The target is a nuclear transport factor 2 family protein from Brevundimonas, possibly a single domain of it: MIAAALISALTVCEPGAVARTAAEAVDAFMAAYNARDLAAAEAVISPGARIGLGAGLQMTGADLIGNYRTHIFLTEPAYVMRPLQQLAVGDTVAQTEAFTGGPQGTFTGLTVYRVKDGCIVEMSVNT

The starting binder is a nanobody, numbered sequentially along its chain: DVQLQASGGGSVQAGGSLRLSCVASQNNVVFIYAGWYRQVPGSQRERVALIFLNRPTAAGSVEGRFTISRDNAKNSIYLQMNNLKPEDSAVYYCRATGGGDYWGQGTQVTVSS

In silico complex, binder last:
Amino acid sequence: MIAAALISALTVCEPGAVARTAAEAVDAFMAAYNARDLAAAEAVISPGARIGLGAGLQMTGADLIGNYRTHIFLTEPAYVMRPLQQLAVGDTVAQTEAFTGGPQGTFTGLTVYRVKDGCIVEMSVNT
Amino acid sequence: DVQLQASGGGSVQAGGSLRLSCVASQNNVVFIYAGWYRQVPGSQRERVALIFLNRPTAAGSVEGRFTISRDNAKNSIYLQMNNLKPEDSAVYYCRATGGGDYWGQGTQVTVSS
Repeated sequence: MIAAALISALTVCEPGAVARTAAEAVDAFMAAYNARDLAAAEAVISPGARIGLGAGLQMTGADLIGNYRTHIFLTEPAYVMRPLQQLAVGDTVAQTEAFTGGPQGTFTGLTVYRVKDGCIVEMSVNT
Repeated sequence: DVQLQASGGGSVQAGGSLRLSCVASQNNVVFIYAGWYRQVPGSQRERVALIFLNRPTAAGSVEGRFTISRDNAKNSIYLQMNNLKPEDSAVYYCRATGGGDYWGQGTQVTVSS
């Protein structure tokens, strides 16, 4: 039984299901996004996560995964995210990220993540 | 199911302006990406403007003349088109993505010499 891989492939992220630090969860998300690995992204983003994209725009983790499934992983914009600097304190991770390879050229964002028991439960993206 | 309604097209003389609007059918629609595309018969659909992560950009062919914007409170995206040229004549389609990938039905823009 490949239990760890099976858990990642079969379940949404539930707090406590995977033992990892907040920084490790954010790193797993970066890897999943850049690999266009939907199952891996689902395994690290809580479906109820609060995702803030600026200007009052908010969505859930489930909405973000839906966008990855239908658009980001398949069409435009075709950016990859390159982590630049990461600071982690407890359940909070602040990370600057370069978005490269897309039609708007390269730009940098600052994302603040909150992680609870191995799952991203909050993400605030600032560009 | 989310539907986008595009409007604001019409006929205008060269040098004129139009403002296209695109309204989502449901409240609380969340857009990560929004864009305006155009198509003339027999050609591929061309993206002329996009907004991603609150960063608007226009294609080089319309840079300085077209501006995309978004009003999240009204679930709307807009395209301000200035200094219109006959080659801008096309059907214009809005697109938005969030939890899904949504397209408007199109609105015709016709620019006379």

The site spans helices, strands and loops. The binder's CDR1 lies against target L57, M59, N67 and H71, CDR2 meets target Y79, F99, Q104, F107 and T127, and CDR3 reaches the helical stretch from target N67 to T75. All structures and effects here are model predictions, plausible but untested by experiment.

The first variant combines F31Y, R55E and T97A, and is strongly disfavored by the calculation. No reliable pose emerges. F31 only grazed target L57, but R55 lay on target F107 and T97 hydrogen-bonded to target N67. The swaps come together, so none can be singled out.

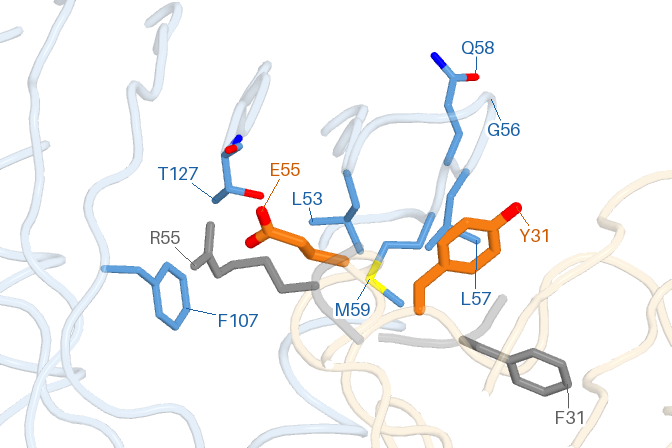
R55E and F31Y overlaid on the earlier pose near target L57, F107 and T127, with old side chains gray, new ones orange and target residues blue. In every panel, a dashed line is a polar contact in that particular model; some don't hold up in repeat predictions, and the text doesn't count them.

With N54D in CDR2, predicted affinity is essentially unchanged. The asparagine's hydrogen bond to the backbone of target L53 gives way to a glancing contact with target G54 and A55, suggesting that this bond contributes little. The binder keeps N54.

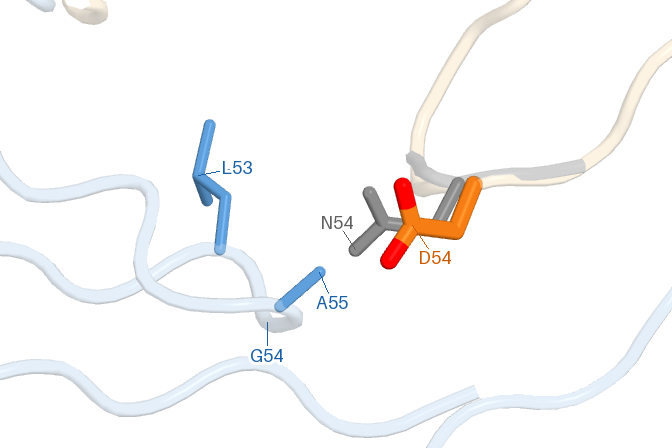
N54D beside target L53, G54 and A55.

L50T, also in CDR2, is superior by the score and becomes the running best. Leucine packed against target P103 and Q104, whereas threonine hydrogen-bonds to Q104. A small polar side chain seems to suit that amide, even though binder T57 loses its own bond to it and framework R47 loses its salt bridge to target E76.

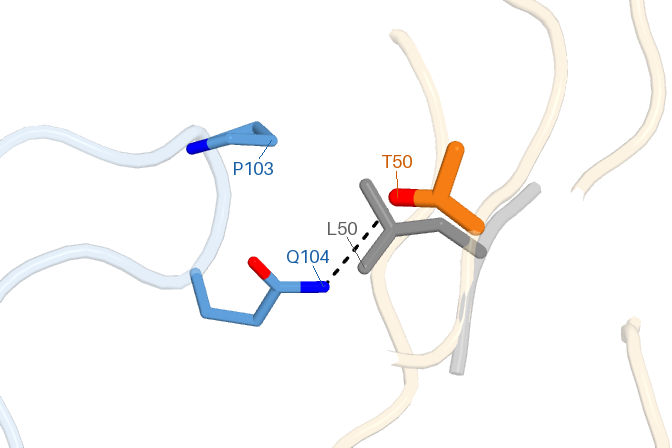
L50T with target P103 and Q104.

T97L in CDR3 makes predicted affinity fall sharply. Threonine hydrogen-bonded to target N67 and H71; leucine can only pack, against target T70 and H71. Binder G98 also loses its backbone pairing with N67, so this helix probably wants a polar partner here.

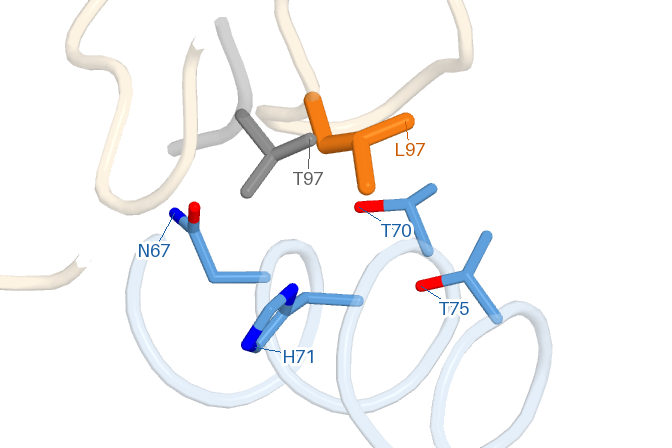
T97L against target N67, T70 and H71.

The calculation strongly disfavors D101W, further along CDR3. The aspartate rested on target T70, and with tryptophan the model cannot place the binder confidently. The bulk or the lost charge may be responsible, but that modest contact does not explain the result.

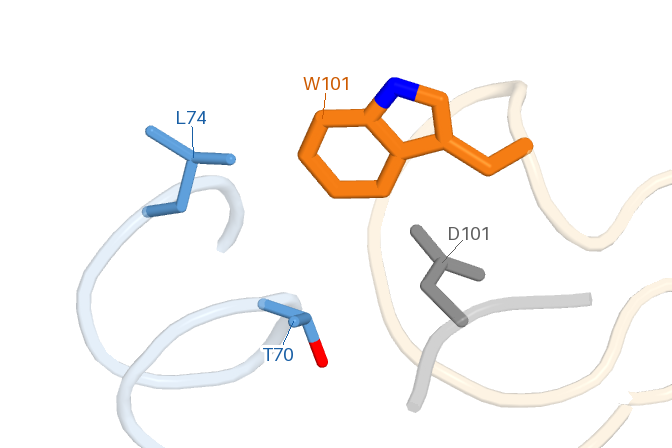
D101W overlaid on the earlier pose near target T70 and L74.

Next comes T57G in CDR2, and predicted affinity rises. Threonine packed on target P103 and Q104, which glycine hardly reaches. However, binder R47 regains its salt bridge to target E76, and binder T50 adds a backbone hydrogen bond to Q104. Removing the side chain may let its neighbors settle, and G57 joins T50 in the running best.

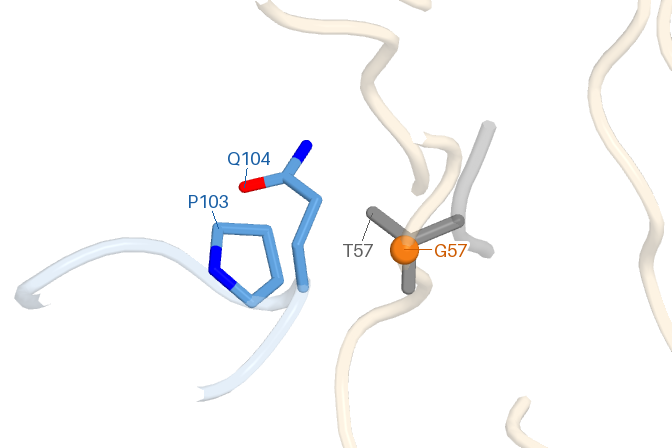
T57G next to target P103 and Q104.

At the same position, G57K is inferior by the score. Lysine restores packing on target P103 and Q104, but binder R47 again loses target E76, and binder F52 leaves target I72. As with threonine, filling this space appears to cost better contacts nearby.

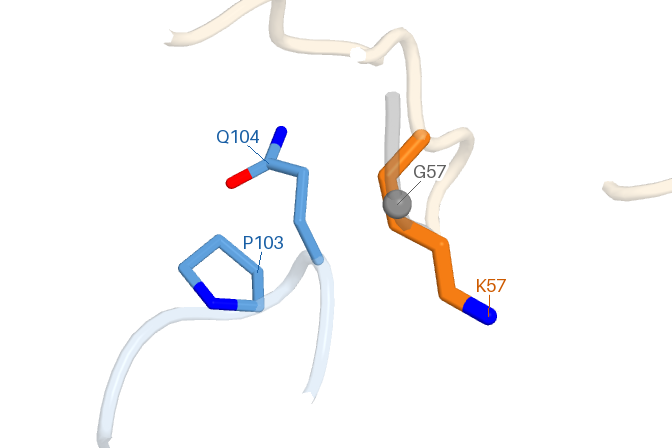
G57K next to target P103 and Q104.

R55Y in CDR2 is heavily disfavored by the calculation. Arginine packed on target F107 and T127 and made hydrogen bonds involving backbone at target Q104 and T127. Tyrosine packs on all three without those bonds, and binder L53 loses its bond to T127. A rigid ring seems a poor substitute for arginine's flexible, hydrogen-bonding reach.

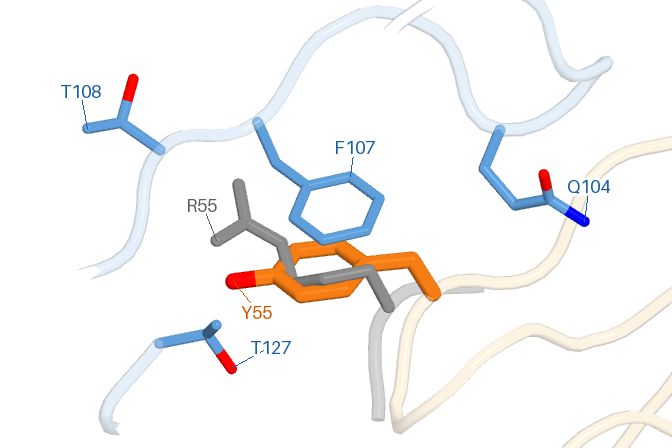
R55Y among target Q104, F107 and T127.

Predicted affinity falls steeply with L53D, and no dependable pose remains. This CDR2 leucine sat against target F99 and F107, with a backbone hydrogen bond to target T127. Burying a carboxylate among aromatic rings is likely to be costly.

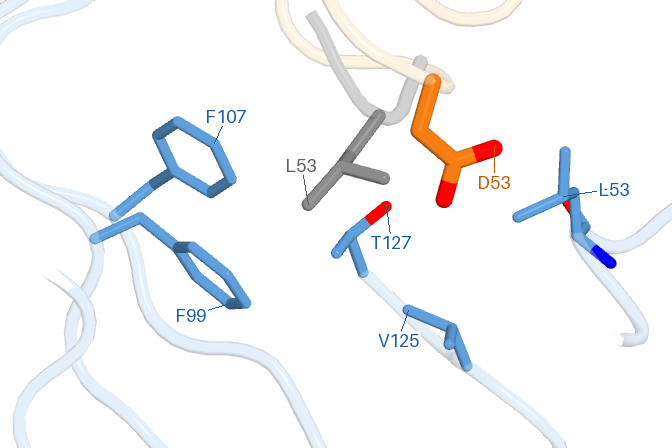
L53D overlaid on the earlier pose near target F99, F107 and T127.

The neutral swap L53N is also far inferior by the score. Asparagine keeps the backbone bond to target T127 but gives up the packing on both target phenylalanines. Charge is therefore unlikely to be the whole problem with aspartate: this position seems to need a hydrophobic side chain.

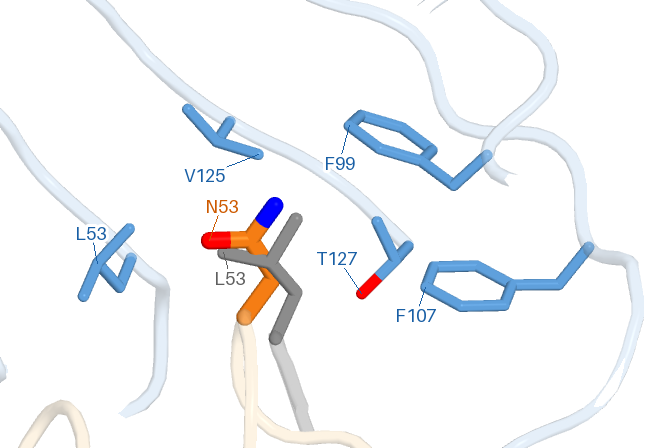
L53N with target F99, F107 and T127.

Back in CDR3, T97Y brings a large fall in predicted affinity. Tyrosine packs on target G66 and N67 and hydrogen-bonds to the backbone of target D63 and N67, but threonine's contacts with target H71 are gone, as is binder G98's bond to N67. Taken with leucine, this suggests the position needs small size as well as a hydroxyl.

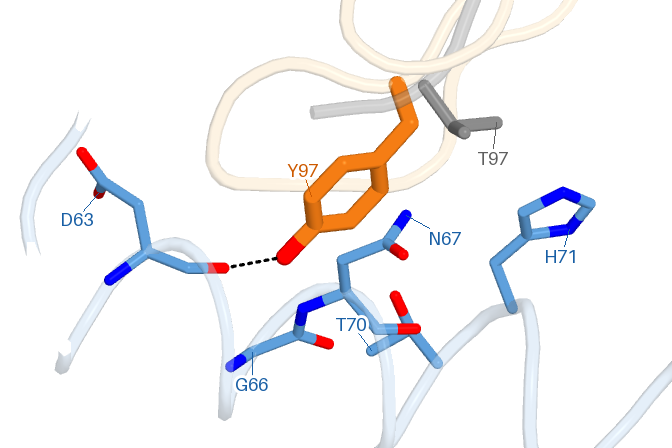
T97Y along target D63, G66, N67 and H71.

A variant carrying I51L, G98S and G99S is favored by the calculation, and all three swaps enter the running best. Position 51 in CDR2 only brushes target Q104, before and after. In CDR3, S98 adds backbone pairing with target N67, while S99 packs on target D63 and makes a backbone hydrogen bond with target T70, where glycine was barely in contact. The serines may steady the loop against the helix, though no swap is tested alone.

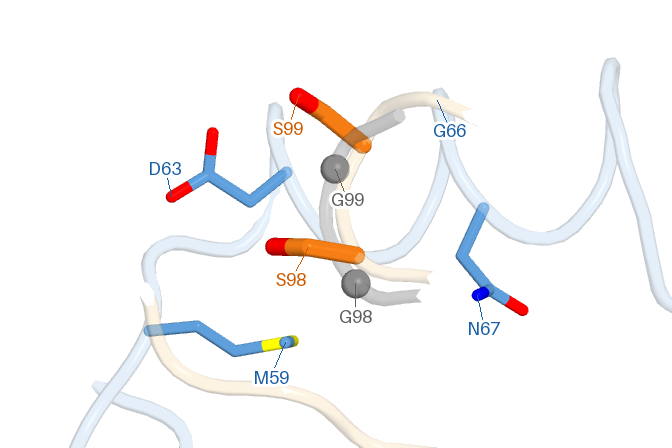
G98S and G99S beside target D63, G66 and N67.

The reversion T50L is far inferior by the score. Threonine packed on target P103 and hydrogen-bonded to target Q104; with leucine, no convincing pose is found. The lost hydroxyl is a likely factor, but the starting design did dock with leucine, so the surrounding swaps apparently matter too.

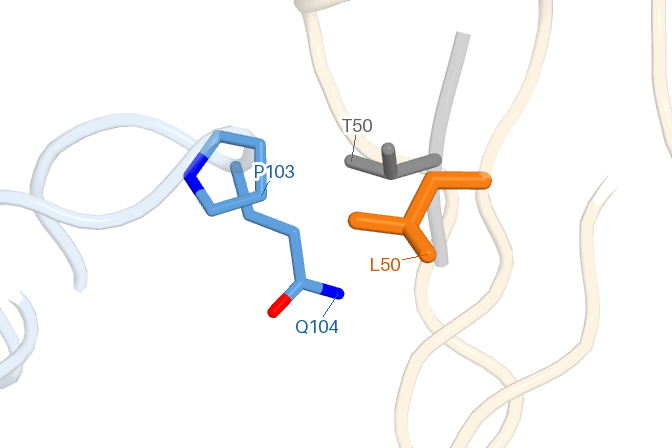
T50L near target P103 and Q104.

When Y33K, T50L and G100Y are made together, predicted affinity falls a long way. In CDR1, K33 keeps tyrosine's packing on target H71 and adds a hydrogen bond to target T75 and a salt bridge to target E76. L50 lacks the bond to target Q104, and Y100 finds no lasting contact where glycine skimmed target T70. The pose shifts, taking binder F52 off target I72 and F107 and binder L53 off target F99. Since T50L is damaging alone, the lysine's own effect is unknown.

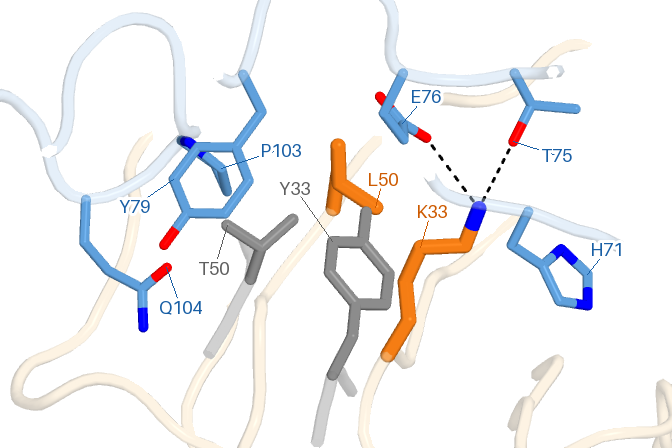
Y33K and T50L with target H71, T75, E76 and Q104.

I32L in CDR1 leaves the score about level. Leucine keeps isoleucine's packing on target N67 and also reaches target L53, while binder R55 loses its backbone bond to target Q104. Either aliphatic shape seems acceptable, and I32 stays.

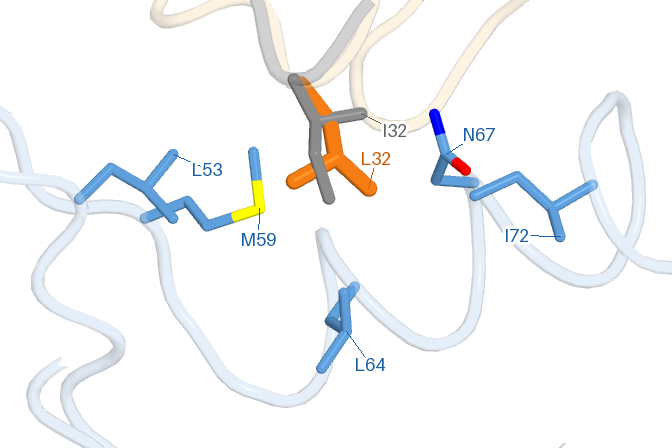
I32L near target L53, M59 and N67.

The combination of I32L, L51I and F52H is strongly disfavored by the calculation. L32 extends its packing to target L53 and M59, and position 51 stays peripheral. Phenylalanine at 52 touched target I72, Y79 and F107, but histidine keeps only Y79. With I32L neutral alone, suspicion falls on F52H, although this variant does not isolate it.

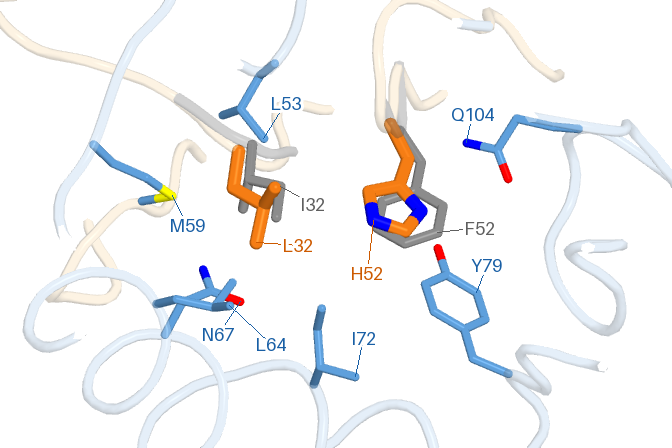
F52H and I32L with target L53, N67, I72 and Y79.

I32L, T50L and N54G together are far inferior by the score. L32 again adds target L53, L50 trades its hydrogen bond to target Q104 for packing, and G54 drops the bond to the backbone of target L53. Binder F52 also loses target F107, and binder R95 its salt bridge to target E76. T50L could account for this, leaving the effect of N54G unresolved.

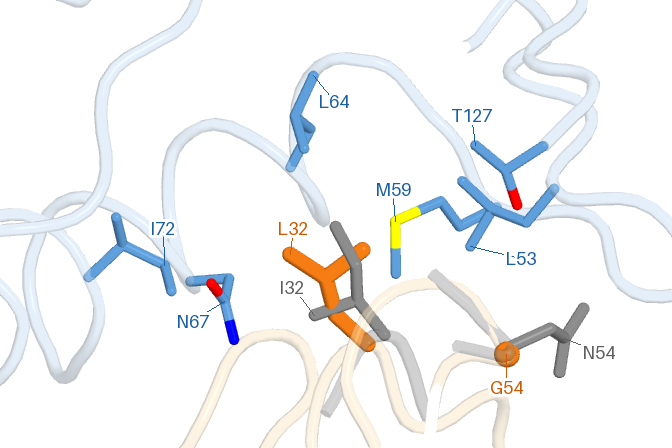
I32L and N54G near target L53, N67 and T127.

With F52H alone, predicted affinity falls markedly. Histidine hydrogen-bonds to target Y79 and packs on it and on target Q104, but loses phenylalanine's contacts with target I72 and F107. The new bond evidently does not repay the lost hydrophobic packing.

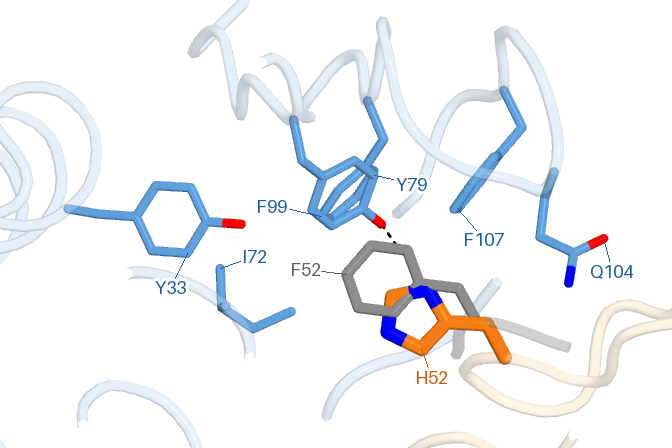
F52H among target I72, Y79, Q104 and F107.

The overall best carries L50T, I51L, T57G, G98S and G99S. It has a confidently modelled interface and is far superior to the start by the score: DVQLQASGGGSVQAGGSLRLSCVASQNNVVFIYAGWYRQVPGSQRERVATLFLNRPGAAGSVEGRFTISRDNAKNSIYLQMNNLKPEDSAVYYCRATSSGDYWGQGTQVTVSS

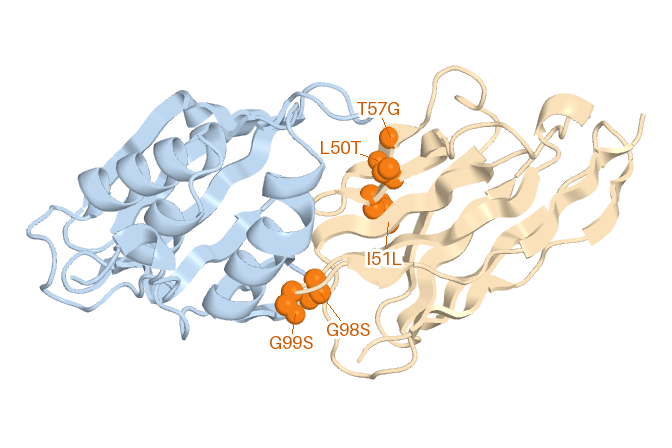
The final complex, with the target pale blue, the binder pale orange and side chains that differ from the start as orange spheres.

For this target, the predictions favor a hydrophobic center in CDR2, with binder F52 against target I72, Y79 and F107 and binder L53 against target F99. Beside it, they favor arginine at 55 reaching target T127, threonine at 50 bonding to target Q104, and glycine at 57, which seems to leave binder R47 free to pair with target E76. On the helix, they favor a small hydroxyl side chain at 97 for target N67 and H71, and serines at 98 and 99, as tested together with I51L. Binder positions 32 and 54 tolerate conservative swaps. The changes to avoid are polar residues at 52 or 53, leucine at 50, a long side chain at 57, tyrosine at 55, and bulk at 97 or 101.